Biochemist: The target is a phage ABA sandwich domain-containing protein from Burkholderiaceae, perhaps shown as one domain only, and the binder is a 69-residue minibinder. How does the starting design sit?
Target sequence: MSILETNVIDVIGVDPEKGIARLGISDHLEWGVGEVEHLNLLQDKINSYLRFLESGEIYDHYPDARHCQCEIELIAKYPLPQNAIDFVSKAKKIIADAGFGLSYKIVGRGN
Starting binder sequence: SEEEDLEFFLDFFREFAERNSPEDALELFRMFFGSSSSDGLPFYINGRYRRIESKSSSEIEEILEEALR

Co-folded model of the target and the binder:
Amino acid sequence: MSILETNVIDVIGVDPEKGIARLGISDHLEWGVGEVEHLNLLQDKINSYLRFLESGEIYDHYPDARHCQCEIELIAKYPLPQNAIDFVSKAKKIIADAGFGLSYKIVGRGN
Amino acid sequence: SEEEDLEFFLDFFREFAERNSPEDALELFRMFFGSSSSDGLPFYINGRYRRIESKSSSEIEEILEEALR
Repeated sequence: MSILETNVIDVIGVDPEKGIARLGISDHLEWGVGEVEHLNLLQDKINSYLRFLESGEIYDHYPDARHCQCEIELIAKYPLPQNAIDFVSKAKKIIADAGFGLSYKIVGRGN
Repeated sequence: SEEEDLEFFLDFFREFAERNSPEDALELFRMFFGSSSSDGLPFYINGRYRRIESKSSSEIEEILEEALR
């Protein structure tokens, strides 16, 4: 239940009053030596989430998400290096063109 | 059973707390489930859609806080 399982949607929660469905990616990996492999995992994970959203599969599996704005949230244990920030920024634009959101939050640092 | 569904839900947050911290797991719960209505708690975790209907999100938060101590 993490970024290591790229074909899995880790968690979804819905705020019906705000009309938001949040799809969480749990990323507990350090960036250092394995940065390239880590970025490949992140790309594969985000692509899986986007396919889940674009296909409408989310509504088959989570009916409460109907009529919600769907947002992908990267929940990262470690700060993103510049290459990962650049990747997320580019992915955010592509995902927005598809009608969905993408953002990230670093946990464990109070950020 | 609903008890098994609750344990499955709690296990996700225990696993997250092991990788991060108990405080971060509570923040994750509040981010994803803190605005749920008092009419139970629907969740989707690891391909599994379930509902905890007997408890509010506030009650489940208290149970989670205890489980993470």

Structural biologist: Two binder helices and a short pair of strands cover one face of the target. In helix 2, F32 lies against the target's V11, G13, R22, L23, G24 and I75, while F33 in the next loop covers V11, I12 and G13. On strand 1, Y44 sits among the target's I9, I12, F52, H61 and Y62. Y49 on strand 2 touches Y62 and P63 and hydrogen-bonds to D64. Polar contacts ring the edge, including salt bridges from E27 to the target's K105 and from R51 to its D64. All of this, rankings included, is a prediction model's reading of the interface, not a lab result.

Biochemist: Take R19S in helix 1 with N46F in the loop between the strands. How does that mutant fare?

Structural biologist: It ranks far worse than the parent sequence, which stays. S19 keeps the backbone hydrogen bond to the target's K77 but loses R19's contact with H28. F46 keeps its backbone pairing with I9 and D10 and even adds contact with V8. Elsewhere, Y49 loses P63 and its hydrogen bond to D64. The shorter serine plausibly explains the lost H28 contact, but the two mutations can't be separated.

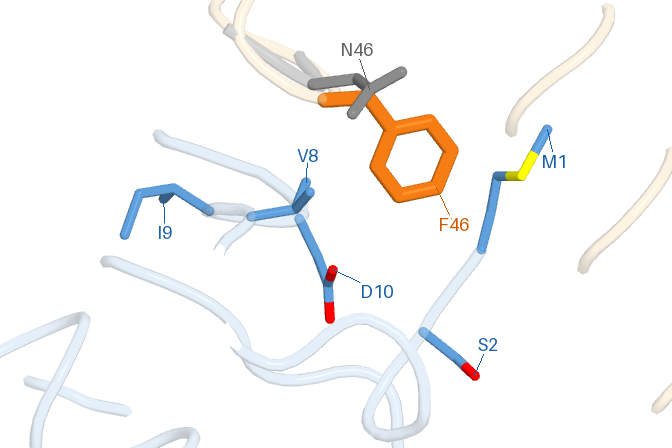
Close-up of N46F, with the old side chain gray, the new one orange and the target's M1, S2, V8, I9 and D10 blue. Only one of the repeated predictions is pictured each time, with dashes for its possible hydrogen bonds; the text follows the consensus of the predictions, so the two can differ.

Biochemist: Next, E2D near the start of helix 1 and M31F in helix 2.

Structural biologist: That mutant ranks level with the parent sequence, so neither mutation is kept. Residue 2 has no steady target contact either way. M31 rests on the target's I75 and K105; F31 keeps I75 and reaches R22 and E73 instead of K105. One greasy side chain replaces another, which may be why little changes.

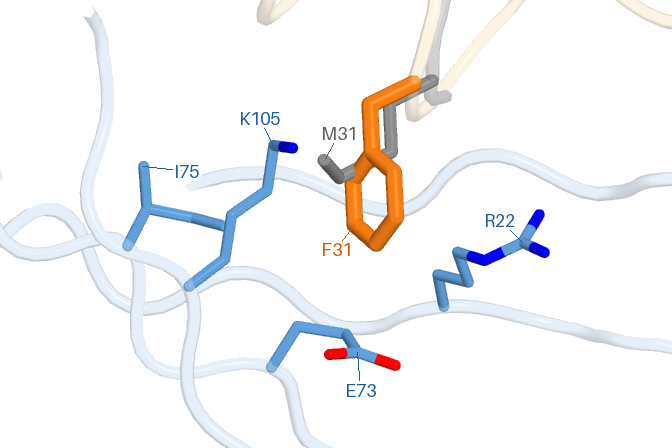
Close-up of M31F beside the target's R22, E73, I75 and K105.

Biochemist: What about F33V in the loop after helix 2, with Y44D on strand 1?

Structural biologist: It scores far below the parent sequence, which is retained. F33 covers the target's V11, I12 and G13, and Y44 fills the pocket of I9, I12, F52, H61 and Y62. Neither replacement is placed with confidence. A smaller side chain and a charged one probably suit these largely nonpolar surroundings poorly, though the blame can't be divided.

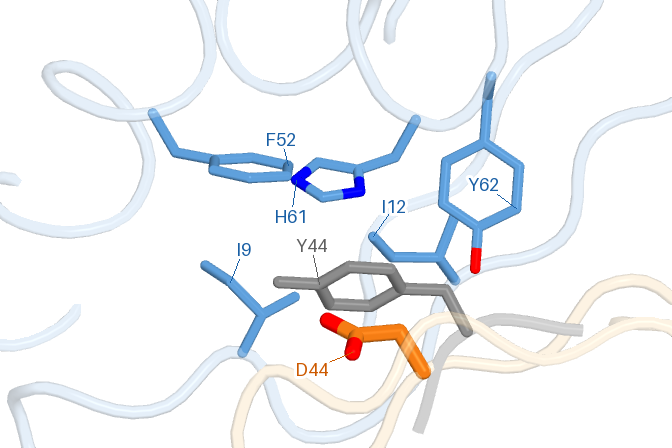
Close-up of Y44D beside the target's I9, I12, F52, H61 and Y62.

Biochemist: And F32T in helix 2 with Y49A on strand 2?

Structural biologist: This one underperforms the parent sequence in silico by a wide margin and is dropped. Of F32's many neighbors, T32 keeps only the target's V11. A49 gives up Y62, P63 and the hydrogen bond to D64, touching H61 instead. New contacts appear elsewhere, such as F12 on D10, but F16 also loses I75. Both new side chains are much smaller, which likely leaves surface uncovered.

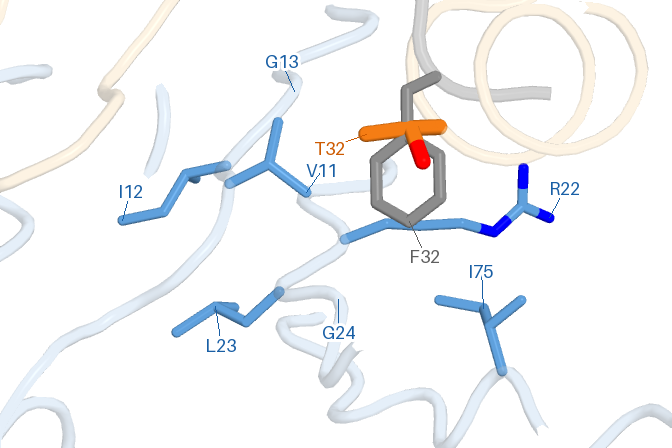
Close-up of F32T beside the target's V11, I12, G13, R22, L23, G24 and I75.

Biochemist: F16V in helix 1 comes with E27K in helix 2. What happens?

Structural biologist: The pair ranks far worse, so the parent sequence is unchanged. V16 loses F16's contact with the target's I75. K27 loses the salt bridge to K105 and only grazes V107. Lysine near lysine means like charges repel, a probable part of the problem, but F16V may matter as much.

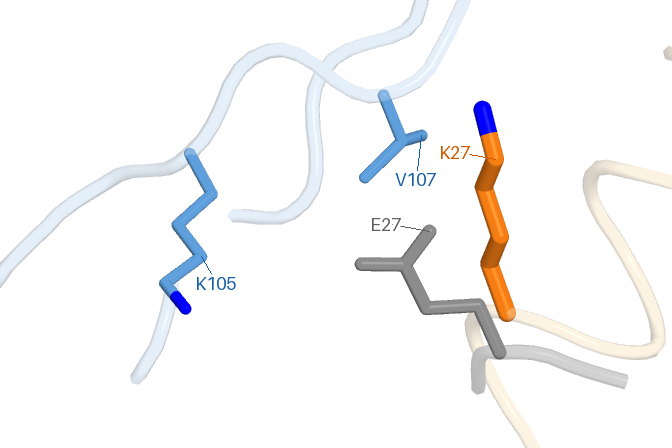
Close-up of E27K beside the target's K105 and V107.

Biochemist: Now three together: F32E, Y44S and Y49W.

Structural biologist: The triple mutant scores far below the parent sequence and is set aside. None of the three new side chains has a reliable modelled position, so the original contacts of F32, Y44 and Y49 can't be counted on. An acid at 32, facing the target's V11, L23 and I75, is a likely liability, yet the other two mutations could contribute.

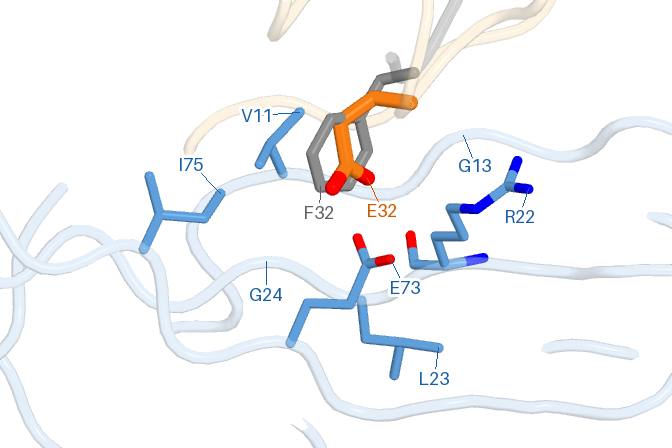
Close-up of F32E beside the target's V11, G13, R22, L23, G24, E73 and I75.

Biochemist: M31F returns, joined by G34P in the loop and P42S on strand 1.

Structural biologist: This mutant ranks better than the parent sequence and replaces it, so F31, P34 and S42 are carried forward. F31 touches the target's R22, E73 and K105. P34 gains contact with D15, where G34 had no steady one. S42 keeps the backbone hydrogen bond to Y62 and adds one to D64, which a serine hydroxyl can do and a proline side chain can't. M31F with E2D made no difference earlier, so the gain may depend on G34P, P42S or the combination.

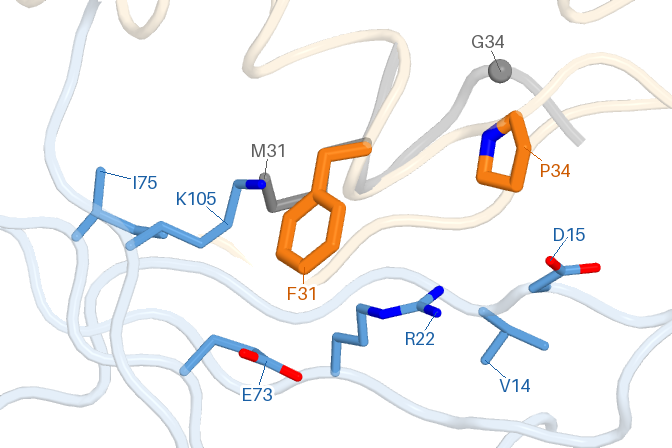
Close-up of M31F and G34P beside the target's V14, D15, R22, E73, I75 and K105.

Biochemist: On that new parent sequence, what do R19L and N20Q in helix 1 do alongside F33E in the loop?

Structural biologist: They rank far worse together, and the parent sequence stands. L19 keeps both the contact with the target's H28 and the backbone hydrogen bond to K77. Q20 touches K77 and hydrogen-bonds to the backbone of V107. E33, however, has no steady contact where F33 covered V11, I12 and G13. Putting a charge against that nonpolar patch is the likeliest cost, though not an isolated one.

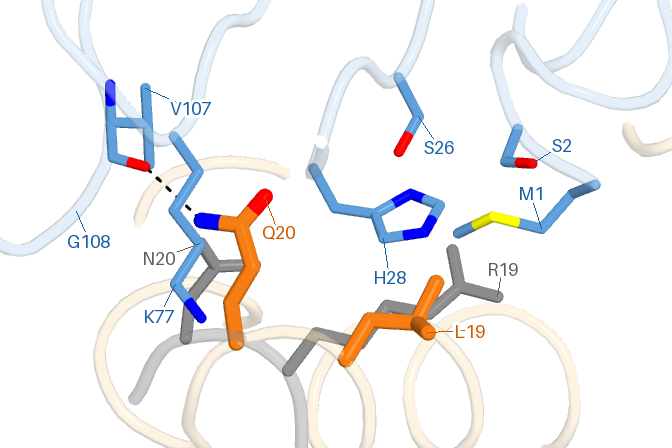
Close-up of R19L and N20Q beside the target's M1, S2, S26, H28, K77, V107 and G108.

Biochemist: Then D24Y in helix 2, F43Y on strand 1 and G47M on strand 2.

Structural biologist: Far below the parent sequence again, so nothing is kept. Y24 still touches the target's V107, Y43 still brushes Y62, and M47 gains V8 and I9. The losses lie elsewhere: F16 from I75, R19 from H28, and S42's hydrogen bond to D64. Contacts at the mutated positions don't explain the result.

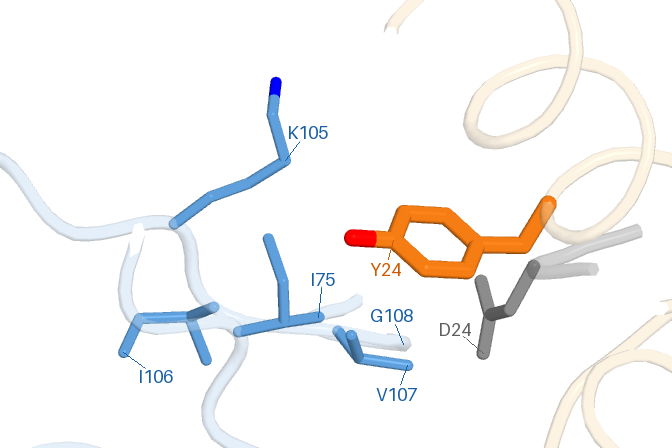
Close-up of D24Y beside the target's I75, K105, I106, V107 and G108.

Biochemist: How does F32K fare with F43S?

Structural biologist: It underperforms the parent sequence in silico by a large margin and is discarded. F32 lies against the target's V11, R22, L23, G24 and I75, while F43 only brushes I12 and Y62. Neither new side chain is reliably placed. A lysine at 32 would bring positive charge near R22 and into greasy surroundings, a plausible reason for the drop.

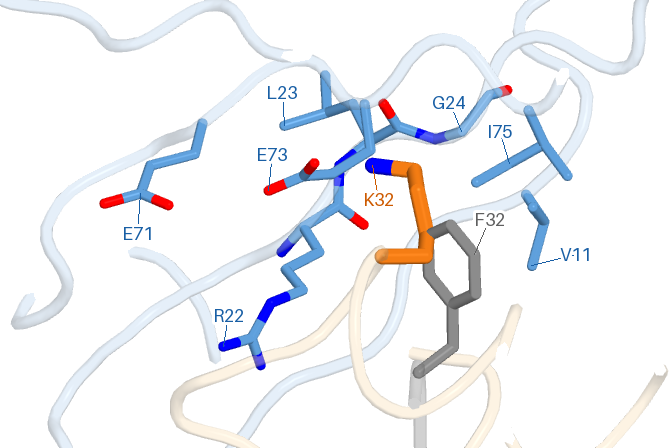
F32K, with the variant laid onto the earlier design's pose, beside the target's V11, R22, L23, G24, E71, E73 and I75.

Biochemist: F33M, Y44W and Y49K come next.

Structural biologist: The mutant ranks far worse, leaving the parent sequence in place. W44 does well on paper: it keeps the target's I9, I12, F52 and H61 and hydrogen-bonds to the backbone of I9. M33 merely grazes D15, losing V11, I12 and G13. K49 keeps Y62 but swaps the D64 hydrogen bond for one to the backbone of H61. S42 also loses both its hydrogen bonds. The lost contacts around 33 and 49 fit the drop better than anything seen at 44.

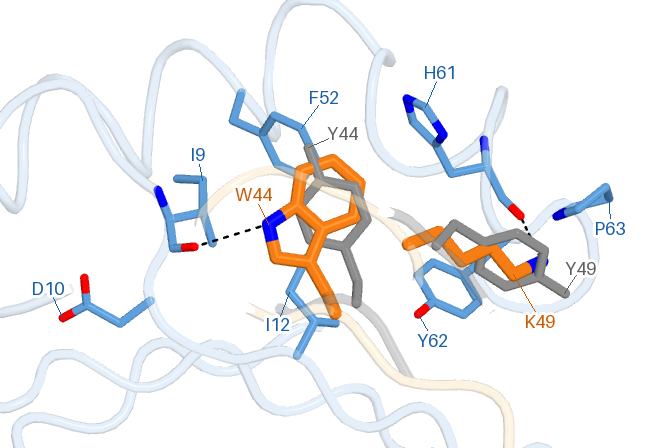
Close-up of Y44W and Y49K beside the target's I9, D10, I12, F52, H61, Y62 and P63.

Biochemist: What of E15P in helix 1, F32M in helix 2 and Y44A on strand 1?

Structural biologist: They score far below the parent sequence and go no further. M32 loses only the target's L23 from F32's contacts. A44 keeps the backbone pairing with I12 but no longer reaches I9, F52, H61 or Y62. P15 loses a faint touch on M1, and proline commonly disrupts helices. Either that or the small alanine could be responsible.

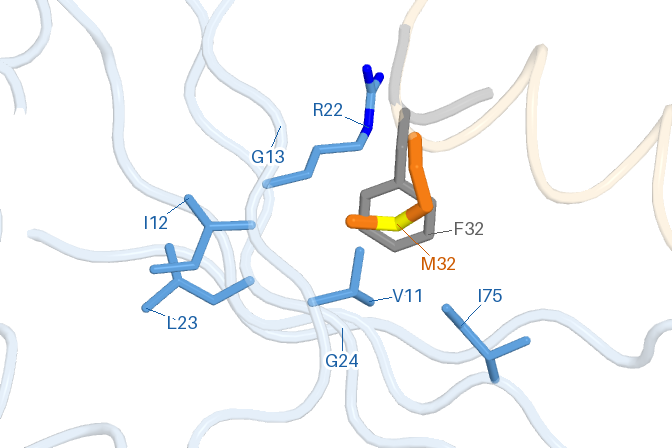
Close-up of F32M beside the target's V11, I12, G13, R22, L23, G24 and I75.

Biochemist: And P34R in the loop with F43I and I45N on strand 1?

Structural biologist: This ranks far worse, so P34, F43 and I45 remain. R34 leaves the target's D15 and sits near K18, a like charge. I43 gains a backbone hydrogen bond to Y62, while N45 gives up V11 for a faint touch on M1. Y44 also loses its backbone pairing with I12. Charge repulsion at 34 and a polar group at 45 are both reasonable suspects.

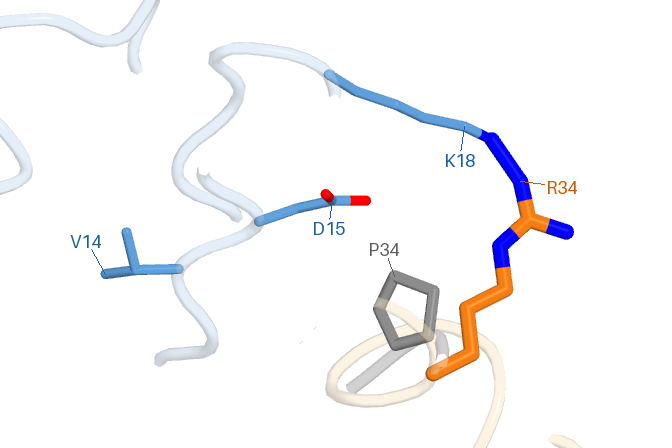
Close-up of P34R beside the target's V14, D15 and K18.

Biochemist: F12Y in helix 1, F43M on strand 1 and R51K on strand 2?

Structural biologist: That mutant ranks about even with the parent sequence, which is kept. Y12 trades contact with the target's M1 and V11 for a hydrogen bond to S26. M43 still brushes Y62. K51 loses the salt bridge to D64, though lysine keeps the positive charge. Gains and losses may offset one another.

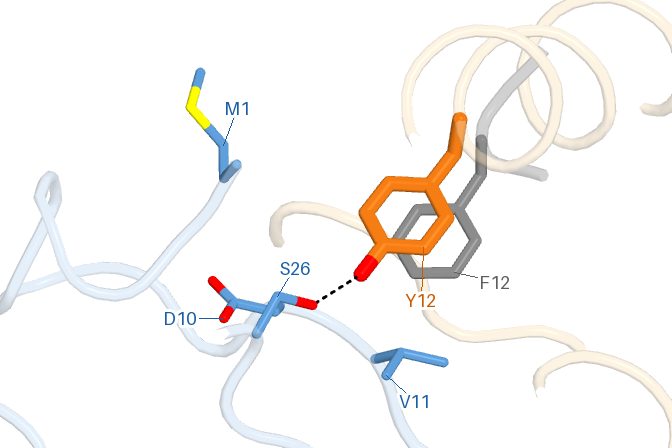
Close-up of F12Y beside the target's M1, D10, V11 and S26.

Biochemist: D5S is in helix 1 and S38E in the loop before strand 1. What do they do?

Structural biologist: Together they outperform the parent sequence in silico, so S5 and E38 are carried forward. Yet residue 5 has no steady target contact before or after, and E38 loses only S38's slight touch on the target's P16. S35 picks up P16, while F33 loses I12. The contacts don't explain the improvement.

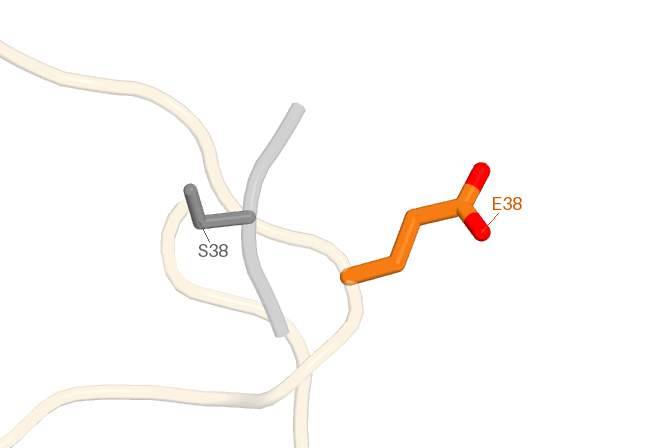
S38E, with the old binder laid onto the new pose; no target residue is close enough to be drawn.

Biochemist: On this updated parent sequence, consider E15Y, F32Y and N46V.

Structural biologist: The mutant ranks far worse and is rejected. E15 touches the target's M1, F32 covers V11, R22, L23, G24 and I75, and N46 touches M1 and V8 while pairing through its backbone with I9 and D10. None of the replacements is confidently placed. Tyrosine adds a polar hydroxyl at 32, a possible penalty, but the cause isn't isolated.

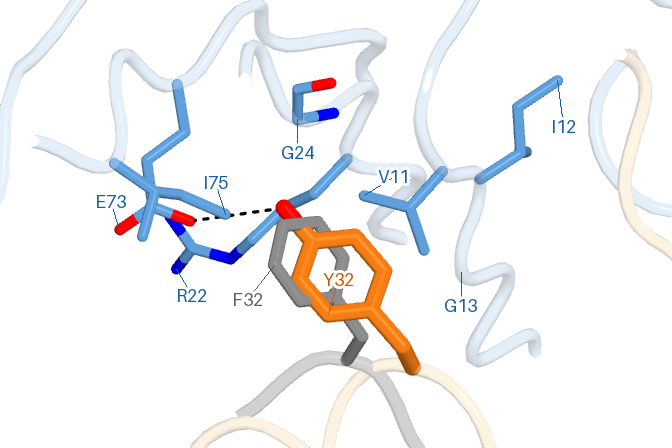
Close-up of F32Y beside the target's V11, I12, G13, R22, G24, E73 and I75.

Biochemist: Which sequence ends up on top?

Structural biologist: The D5S, S38E mutant, which also carries M31F, G34P and P42S, ranks best overall and better than the start.
Final binder sequence: SEEESLEFFLDFFREFAERNSPEDALELFRFFFPSSSEDGLSFYINGRYRRIESKSSSEIEEILEEALR

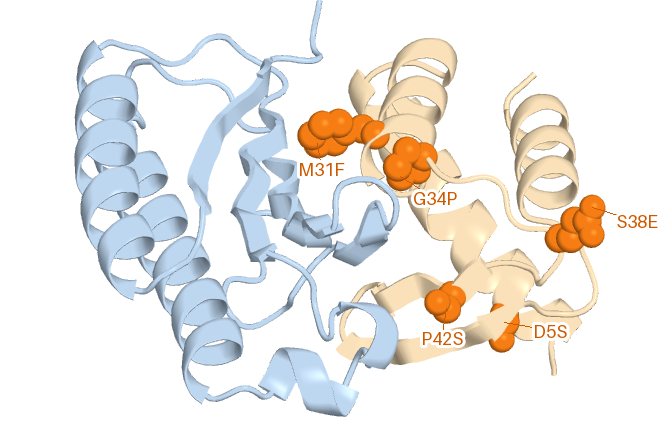
The whole final complex, target pale blue and binder pale orange, with the side chains that differ from the start as orange spheres.

Biochemist: So what does this target want from a binder?

Structural biologist: The predictions favor an aromatic core. Keep phenylalanine at 32, against the target's V11, R22, L23, G24 and I75; threonine, glutamate, lysine, methionine and tyrosine all accompany large drops. Keep it at 33 too, over V11 and G13, where valine, glutamate and methionine fare no better. Tyrosine belongs at 44, among I9, I12, F52, H61 and Y62, and at 49, beside Y62, P63 and D64. Even tryptophan appears only in failing mutants at both. Every one of those mutants carries other mutations, so these are consistent patterns, not isolated proofs.

Around that core, F31 and P34 add contacts, and S42 offers D64 a hydrogen bond. N46 pairs through its backbone with I9 and D10, and both replacements tried there come with large drops. Position 12 looks more forgiving, since tyrosine is tolerated in company.

Avoid charges facing the nonpolar patch, and be wary of positive ones near the target's K18 and K105. Finally, a new contact isn't proof of a better design: several mutants gain contacts and still rank far worse.